A tryptophan near the end of the target chain dominates this binding site, offering a broad aromatic face and a ring NH that can donate a hydrogen bond. The target is a CopG family transcriptional regulator from Streptomyces, possibly one domain of it, and its partner is a minibinder of 94 residues. However believable they seem, all the structures and outcomes here are computed, not measured.

Target sequence: MPEHSTDTPASGTTTEPQVTRLSVNINEDTAAKLRWYKEHKGISITETVRRAVALLELVERETADGNEVLLKSRDGKSVRQLWLV

Starting binder sequence: DNDEKKYTFKELVKLLNKQAKEVKASFKGVKVLSEKKVFRKQKDGTYKLQNIMKLRALIDGKERIVNVIITFTLRKVGDEWIPVALPVADMKLQ

Folding the sequences together gives this model.
């Protein structure tokens, strides 16, 4: 059950799926990445957006808490730090 | 209106210097052996703005040399710049 449902039916108690249409202008570099995921990974634009927002929320929360975001190679020989910008 | 974040070149250099400072501060006993900035246009039309550092630092109780490259990948939009990838710092022990 949704914790913060905003659906308020006029009468009767029916719950319909909440779908929000998103219309945004994006640059070509972003558009190319969305196409790449669709073409090579079979990941829809909707799912890519869901994953991207979830990742953004996690990283922003953790960096606000004073944590760094690091990618460690599996062999441990290199580390890449990333930032949100 | 949908505003993707755009930066002036001066703002990007300021941010790059801040990130370089953060990286240096993350090491114990750090000494900067060398540091330079490189700005180059790539074949794909993007630009890379980099801060290239060689650091000497204490890692696991030993003095080690760490090569650090901080990279911004940018596209030019008029007199401003758009990041087209997240900034990254690649760190490698020598």

The binder lays a strand alongside the target's, with backbone hydrogen bonds from its Pro87, Ala89 and Met91 to target Trp83, Gln81 and Val79, respectively. Gln19, Glu22 and Val23 of the binder's first helix also meet Trp83. Salt bridges join binder Asp90 to target Arg80 and binder Arg75 to target Asp29, while binder Glu4 reaches target Asn27. Each step starts from the best design so far and is judged against it.

The first step changes binder Val88 to Trp, and the predicted effect on binding is unfavorable. The valine sits in the pairing strand and rests against target Arg80. With tryptophan there, the binder cannot be placed reliably, perhaps because the indole is too bulky to fit beside the paired strands. Valine stays.

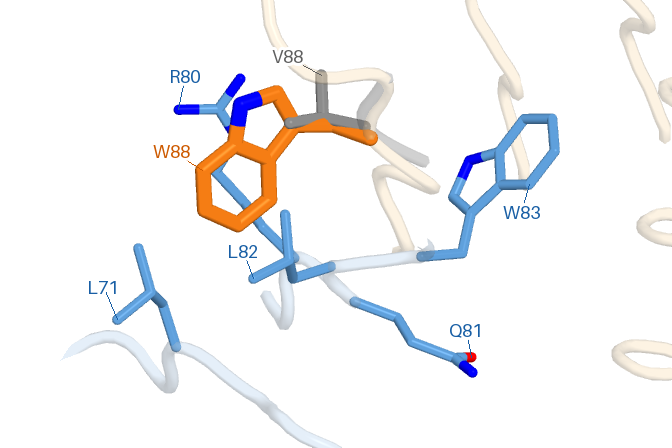
Val88 to Trp is shown with the old side chain gray, the new one orange and target residues, including Arg80 and Leu82, blue. The close-ups each come from a single predicted structure, whose polar contacts are dashed; some don't hold up in repeat predictions, and the text doesn't count them.

When binder Met91, farther along that strand, changes to Phe, predicted affinity is roughly maintained. The ring keeps the backbone hydrogen bond and the packing with target Val79, but contact with target Gln81 lapses, as does the hydrogen bond from binder Glu22 to target Trp83. The change is not adopted.

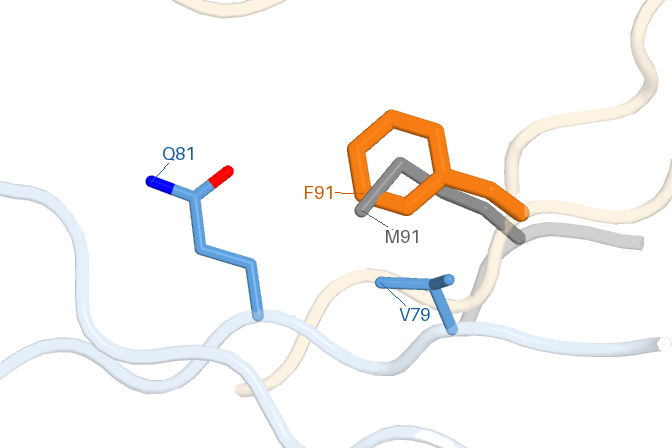
Met91 to Phe appears beside target Val79 and Gln81.

With Gln19 to Glu applied in the binder's first helix, binding is expected to be reduced. Either side chain lies against target Trp83. Binder Pro83 gains contact with target Val85, but binder Glu22 loses its hydrogen bond to the tryptophan. A carboxylate probably sits poorly against an aromatic face with another glutamate one turn away, and the change is dropped.

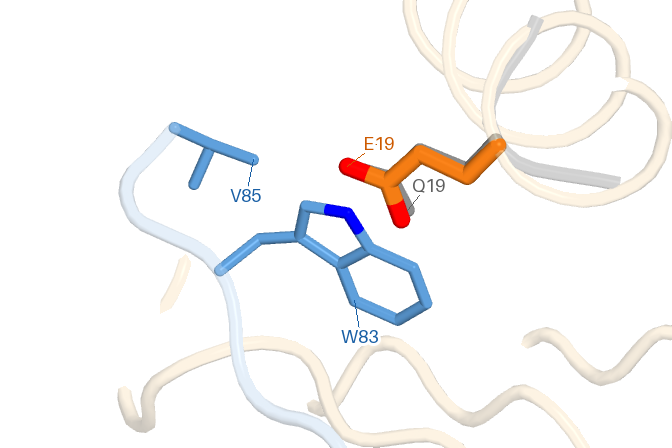
Gln19 to Glu is drawn with target Trp83 and Val85.

According to the prediction, changing binder Glu4 to Phe gives better binding than the best design so far. In this loop, glutamate touches and hydrogen-bonds to target Asn27; phenylalanine gives up the bond but covers both Asn27 and Ile26. Burying the isoleucine plausibly repays the loss.

Contacts also shift elsewhere. Binder Ile70 meets target Trp83 and binder Pro83 meets target Val85, while the tryptophan loses its contact with binder Val23 and its hydrogen bonds to binder Glu22 and Pro87. Phe4 is carried forward.

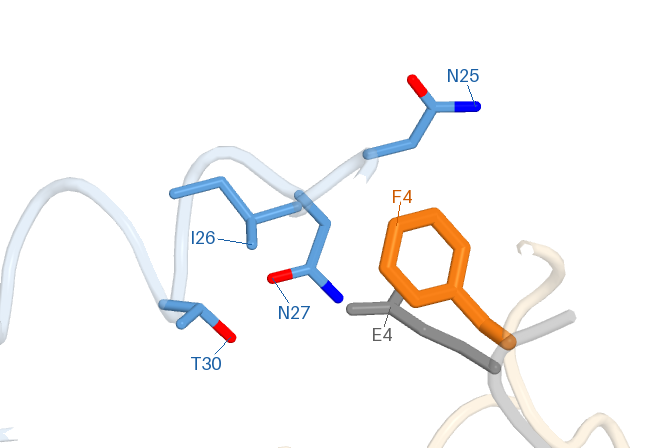
Glu4 to Phe is shown near target Asn25, Ile26, Asn27 and Thr30.

Binder Met91 to Phe, now tried alongside Phe4, has essentially no computed effect on binding. The backbone hydrogen bond to target Val79 persists, and the ring adds packing against that valine. The main chain seems to matter more here than the choice between these hydrophobic side chains. Methionine remains.

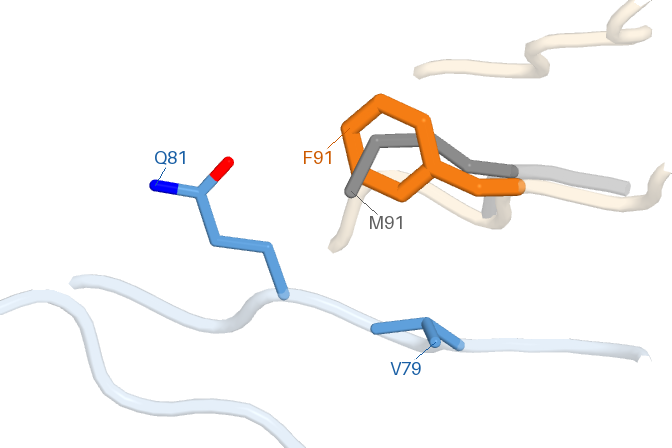
Met91 to Phe is drawn with target Val79 and Gln81.

On changing binder Arg75 to Pro, predicted affinity decreases sharply. The arginine projects from a strand to pair with Asp29 on a target helix, and the variant has no dependable binding position. Proline removes the charge and also the backbone NH that a strand normally uses, so it may damage both interface and fold. Arginine is retained.

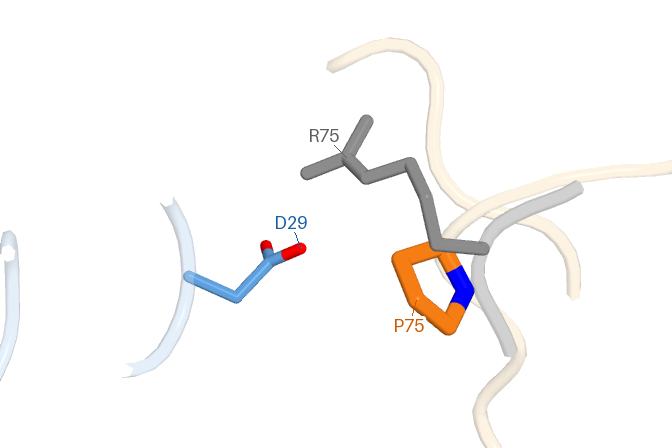
Arg75 to Pro, laid onto the earlier design's pose, appears near target Asp29.

With binder Asn2 to Phe, Pro87 to Ile and Val88 to Ile applied together, modelled binding is greatly reduced. Asn2, in a loop, only grazes target Ser23, Val24 and Asn25, whereas Pro87 lies against target Trp83 and Val85, and Val88 against target Arg80. No trustworthy complex emerges. The changes at the heart of the interface are the likelier culprits, but none is isolated, and all are discarded.

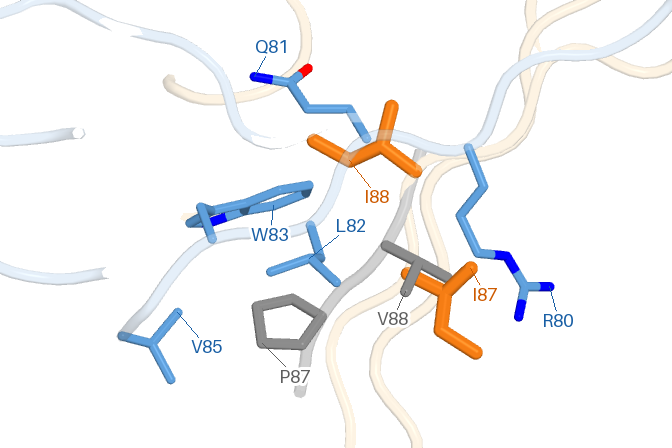
Pro87 to Ile and Val88 to Ile are laid onto the earlier design's pose beside target Arg80, Trp83 and Val85.

The binder with Phe4 changed to Ala is predicted to bind worse than the best design so far. Where the ring spans target Ile26 and Asn27, the methyl group scarcely reaches Asn27, and binder Ala89 also slips off target Trp83. This suggests that phenylalanine contributes through its own surface, beyond simply removing the original charge. Phe4 stays.

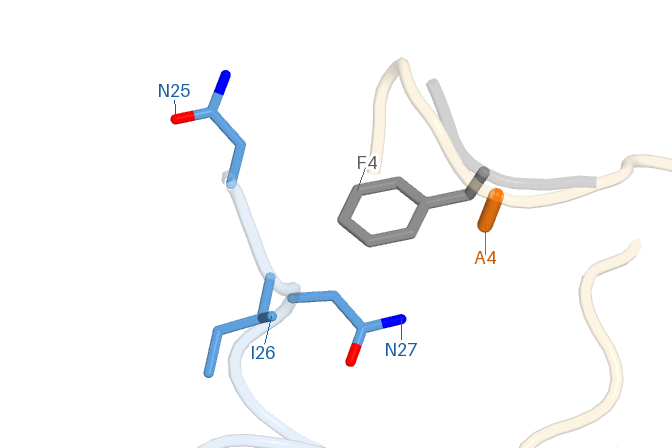
Phe4 to Ala is shown with target Asn25, Ile26 and Asn27.

For binder Asp90 to Gln, the predicted effect is strongly unfavorable. The aspartate, in the pairing strand, lies against target Arg80 and forms a salt bridge with it. Glutamine is longer and neutral, and the variant's placement becomes uncertain. Polarity alone apparently cannot replace the short, charged side chain, which is kept.

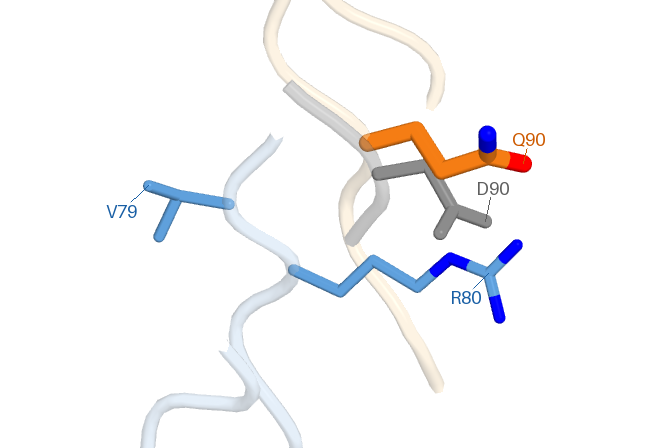
Asp90 to Gln appears beside target Val79 and Arg80.

When binder Tyr7 changes to Arg, Pro87 to Leu and Ala89 to Lys, computed affinity falls steeply. Tyr7, in a loop, touches target Val85 and hydrogen-bonds to its backbone. Pro87 contacts target Trp83 and Val85, while Ala89 tucks against Trp83 and pairs with the backbone of target Gln81. The variant finds no convincing position. Long cationic side chains may be unwelcome on this largely nonpolar patch, but the blame cannot be divided, and the set is dropped.

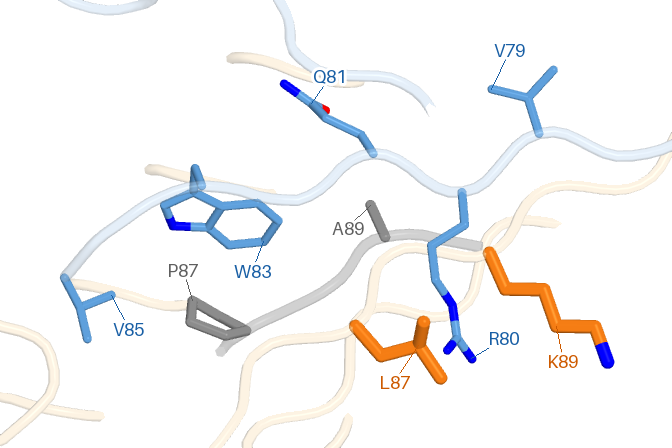
Pro87 to Leu and Ala89 to Lys are laid onto the earlier design's pose near target Gln81, Trp83 and Val85.

With binder Val88 to Met applied, binding is expected to be much reduced. Methionine keeps the contact with target Arg80 and adds target Leu82, which binder Leu86 now touches too. Binder Leu16 and Gln19 gain interactions with target Trp83, while binder Ala89 leaves that ring and binder Pro83 leaves target Val85. These contacts do not explain so large a loss. Compact, beta-branched valine may support the strand better than either methionine or tryptophan, and it stays.

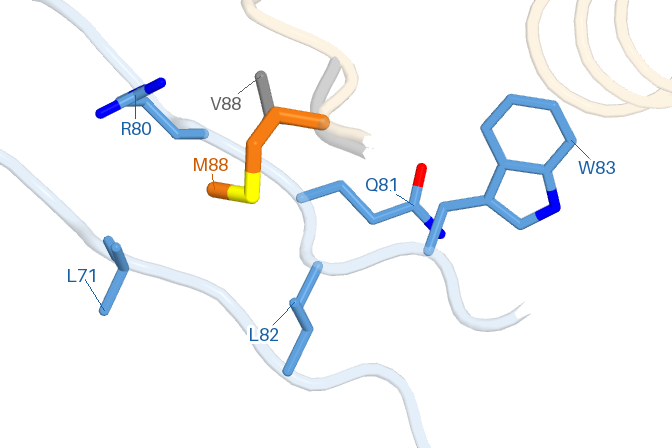
Val88 to Met is drawn among target Leu71, Arg80, Leu82 and Trp83.

According to the prediction, changing binder Pro87 to Phe gives far worse binding than the best design so far. Like proline, the new residue lies against target Trp83 and Val85, and it even restores the backbone hydrogen bond to Trp83, so the contacts offer no explanation. Proline's rigidity may help to shape the loop leading into the pairing strand. It is retained.

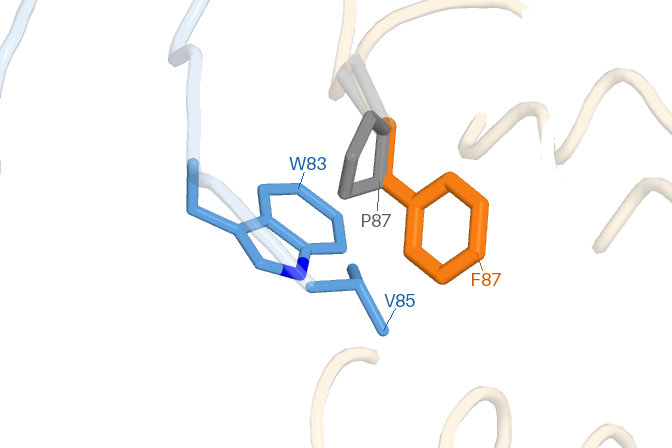
Pro87 to Phe is shown with target Trp83 and Val85.

The computed effect of binder Arg75 to Asn is unfavorable. The salt bridge with target Asp29 disappears, asparagine finds no lasting partner on the target, and binder Ala89 loses its packing with target Trp83. A short, neutral amide presumably lacks both the reach and the charge required, and the change is set aside.

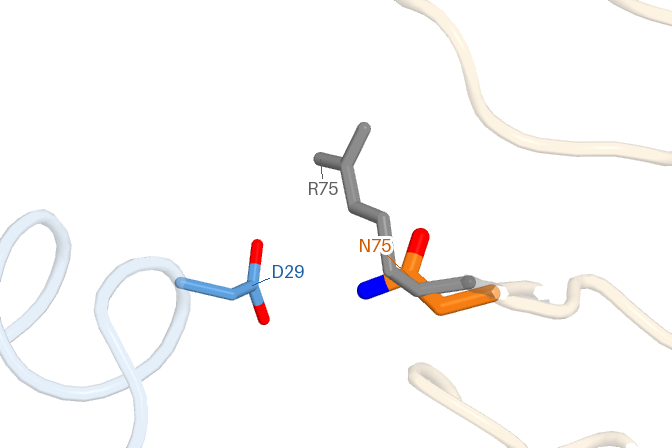
Arg75 to Asn appears with target Asp29.

On changing binder Tyr7 to Glu, predicted affinity decreases greatly. Tyrosine offers target Val85 both a packing surface and a hydrogen bond to its backbone; with glutamate, no reliable arrangement is found. Val85 ends the target chain as modelled, so repulsion from its terminal carboxylate could compound the loss of the ring. Tyr7 remains.

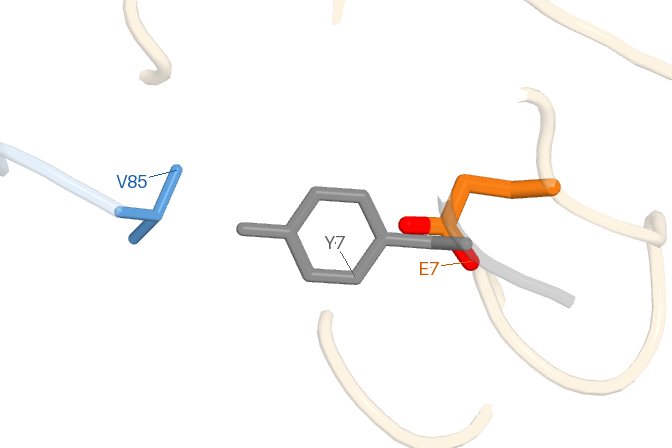
Tyr7 to Glu is drawn beside target Val85.

With Ile70 to Phe applied in a binder strand, modelled binding is reduced. Both residues touch target Trp83. Binder Leu86 gains contact with target Leu82 and binder Pro87 regains its backbone bond to Trp83, but binder Pro83 parts from target Val85. The cause is unclear from this exchange, though the larger ring may crowd its neighbours. Isoleucine stays.

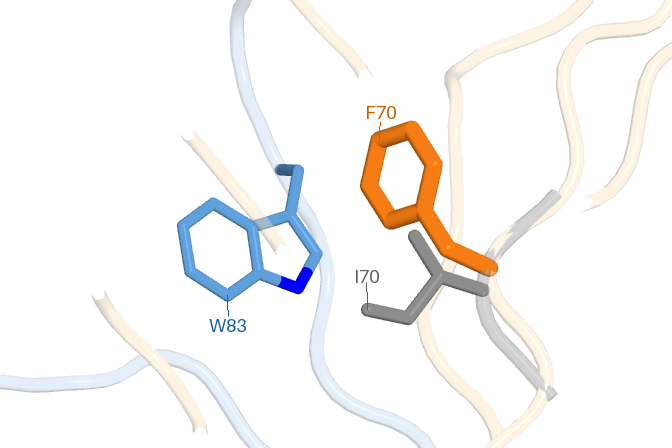
Ile70 to Phe is shown next to target Trp83.

The binder with Arg75 changed to Phe is predicted to bind far worse than the best design so far. The ring makes no stable target contact in place of the salt bridge. Binder Val84 also loses touch with target Asp29, and binder Ala89 with target Trp83. Proline, asparagine and phenylalanine all lack a positive charge, which points to the ion pair as their common loss. Arg75 is kept.

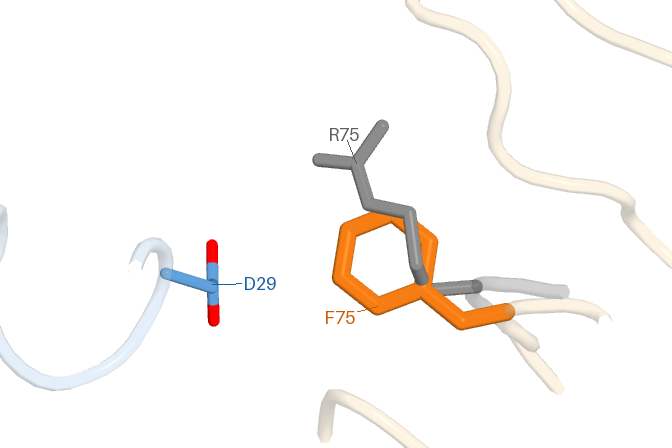
Arg75 to Phe is drawn with target Asp29.

For binder Gln19 to Phe, the predicted effect on binding is favorable. In the best design so far, glutamine hydrogen-bonds to target Gln81 and touches Trp83. Phenylalanine gives up that bond and spans target Trp83 and Val85. The tryptophan recovers its contact with binder Val23 and its hydrogen bonds to binder Glu22 and Pro87, though it loses binder Ile70. Taken with the glutamate result, this suggests a patch that prefers nonpolar cover. Phe19 is carried forward with Phe4.

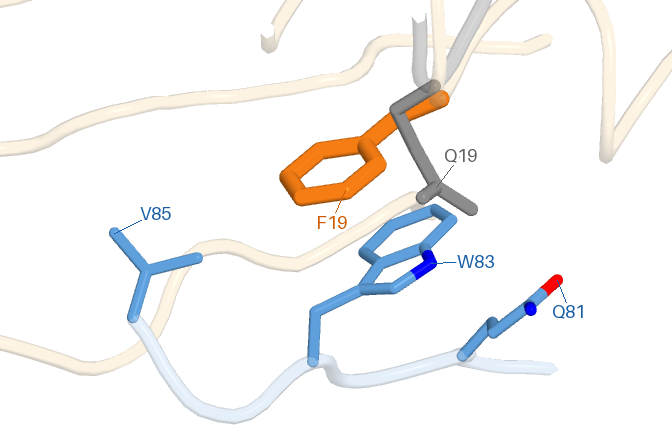
Gln19 to Phe appears with target Gln81, Trp83 and Val85.

When binder Pro87 changes to Tyr, computed affinity drops sharply. Proline here both pairs with the backbone of target Trp83 and nestles against Trp83 and Val85, whereas the tyrosine variant cannot be positioned with any assurance. As with phenylalanine, a large ring seems a poor substitute for a small, constrained one. Proline stays.

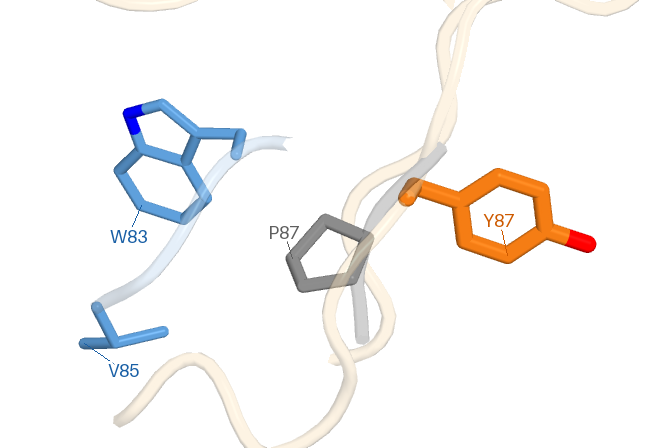
Pro87 to Tyr is shown beside target Trp83 and Val85.

With binder Phe4 to Tyr, Pro83 to Phe and Met91 to Phe applied together, binding is expected to be enhanced. Tyr4 preserves the ring's contact with target Ile26 and Asn27 and adds hydrogen bonds to target Thr30 and to the backbone and side chain of Asn27. Binder Phe83, in a strand, rests against target Val85, which proline only brushes. Phe91 reproduces methionine's contacts with target Val79 and Gln81.

Elsewhere, binder Tyr7 stops packing against target Val85, and binder Leu93 loses a backbone hydrogen bond to target Lys77. Because Phe91 alone makes little difference in earlier designs, Tyr4 and Phe83 are the likelier sources of the gain, but neither is tested separately. All three changes are kept.

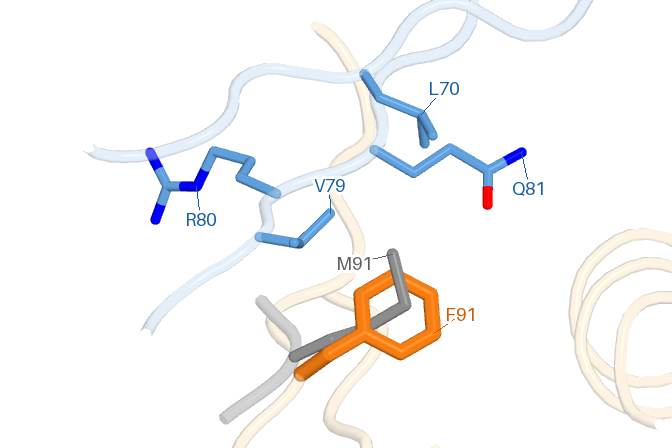
Met91 to Phe is drawn with target Leu70, Val79, Arg80 and Gln81.

This design, carrying Tyr4, Phe19, Phe83 and Phe91, is the best overall. It is predicted to bind far better than the starting binder, and its interface is modelled with confidence.

Final binder sequence: DNDYKKYTFKELVKLLNKFAKEVKASFKGVKVLSEKKVFRKQKDGTYKLQNIMKLRALIDGKERIVNVIITFTLRKVGDEWIFVALPVADFKLQ

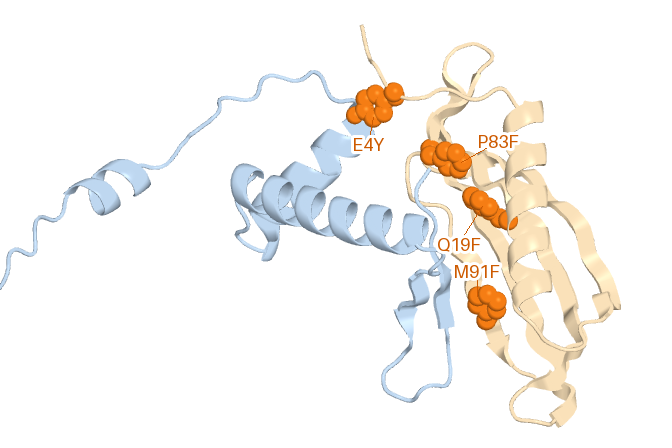
The whole final complex is shown with the target pale blue, the binder pale orange and the side chains that differ from the start as orange spheres.

Against this target, the predictions favor a binder that pairs its backbone with target Val79, Gln81 and Trp83 through a run of compact residues. Proline suits binder position 87 and valine position 88. Alanine fits beside the tryptophan at 89, although it is never varied alone, and position 91 accepts methionine or phenylalanine. Complementary charges appear to secure the arrangement, with binder Arg75 facing target Asp29 and binder Asp90 facing target Arg80.

Aromatic side chains are favored around that framework: phenylalanine at binder position 19 over target Trp83 and Val85, a ring at position 4 over target Ile26 and Asn27, and the original tyrosine at 7. Tyrosine at 4 and phenylalanine at binder position 83 are supported only as part of a combination. The predictions argue against extra bulk at binder positions 70, 87 and 88, glutamate at 7 or 19, a very small residue at 4, and the loss of either salt bridge.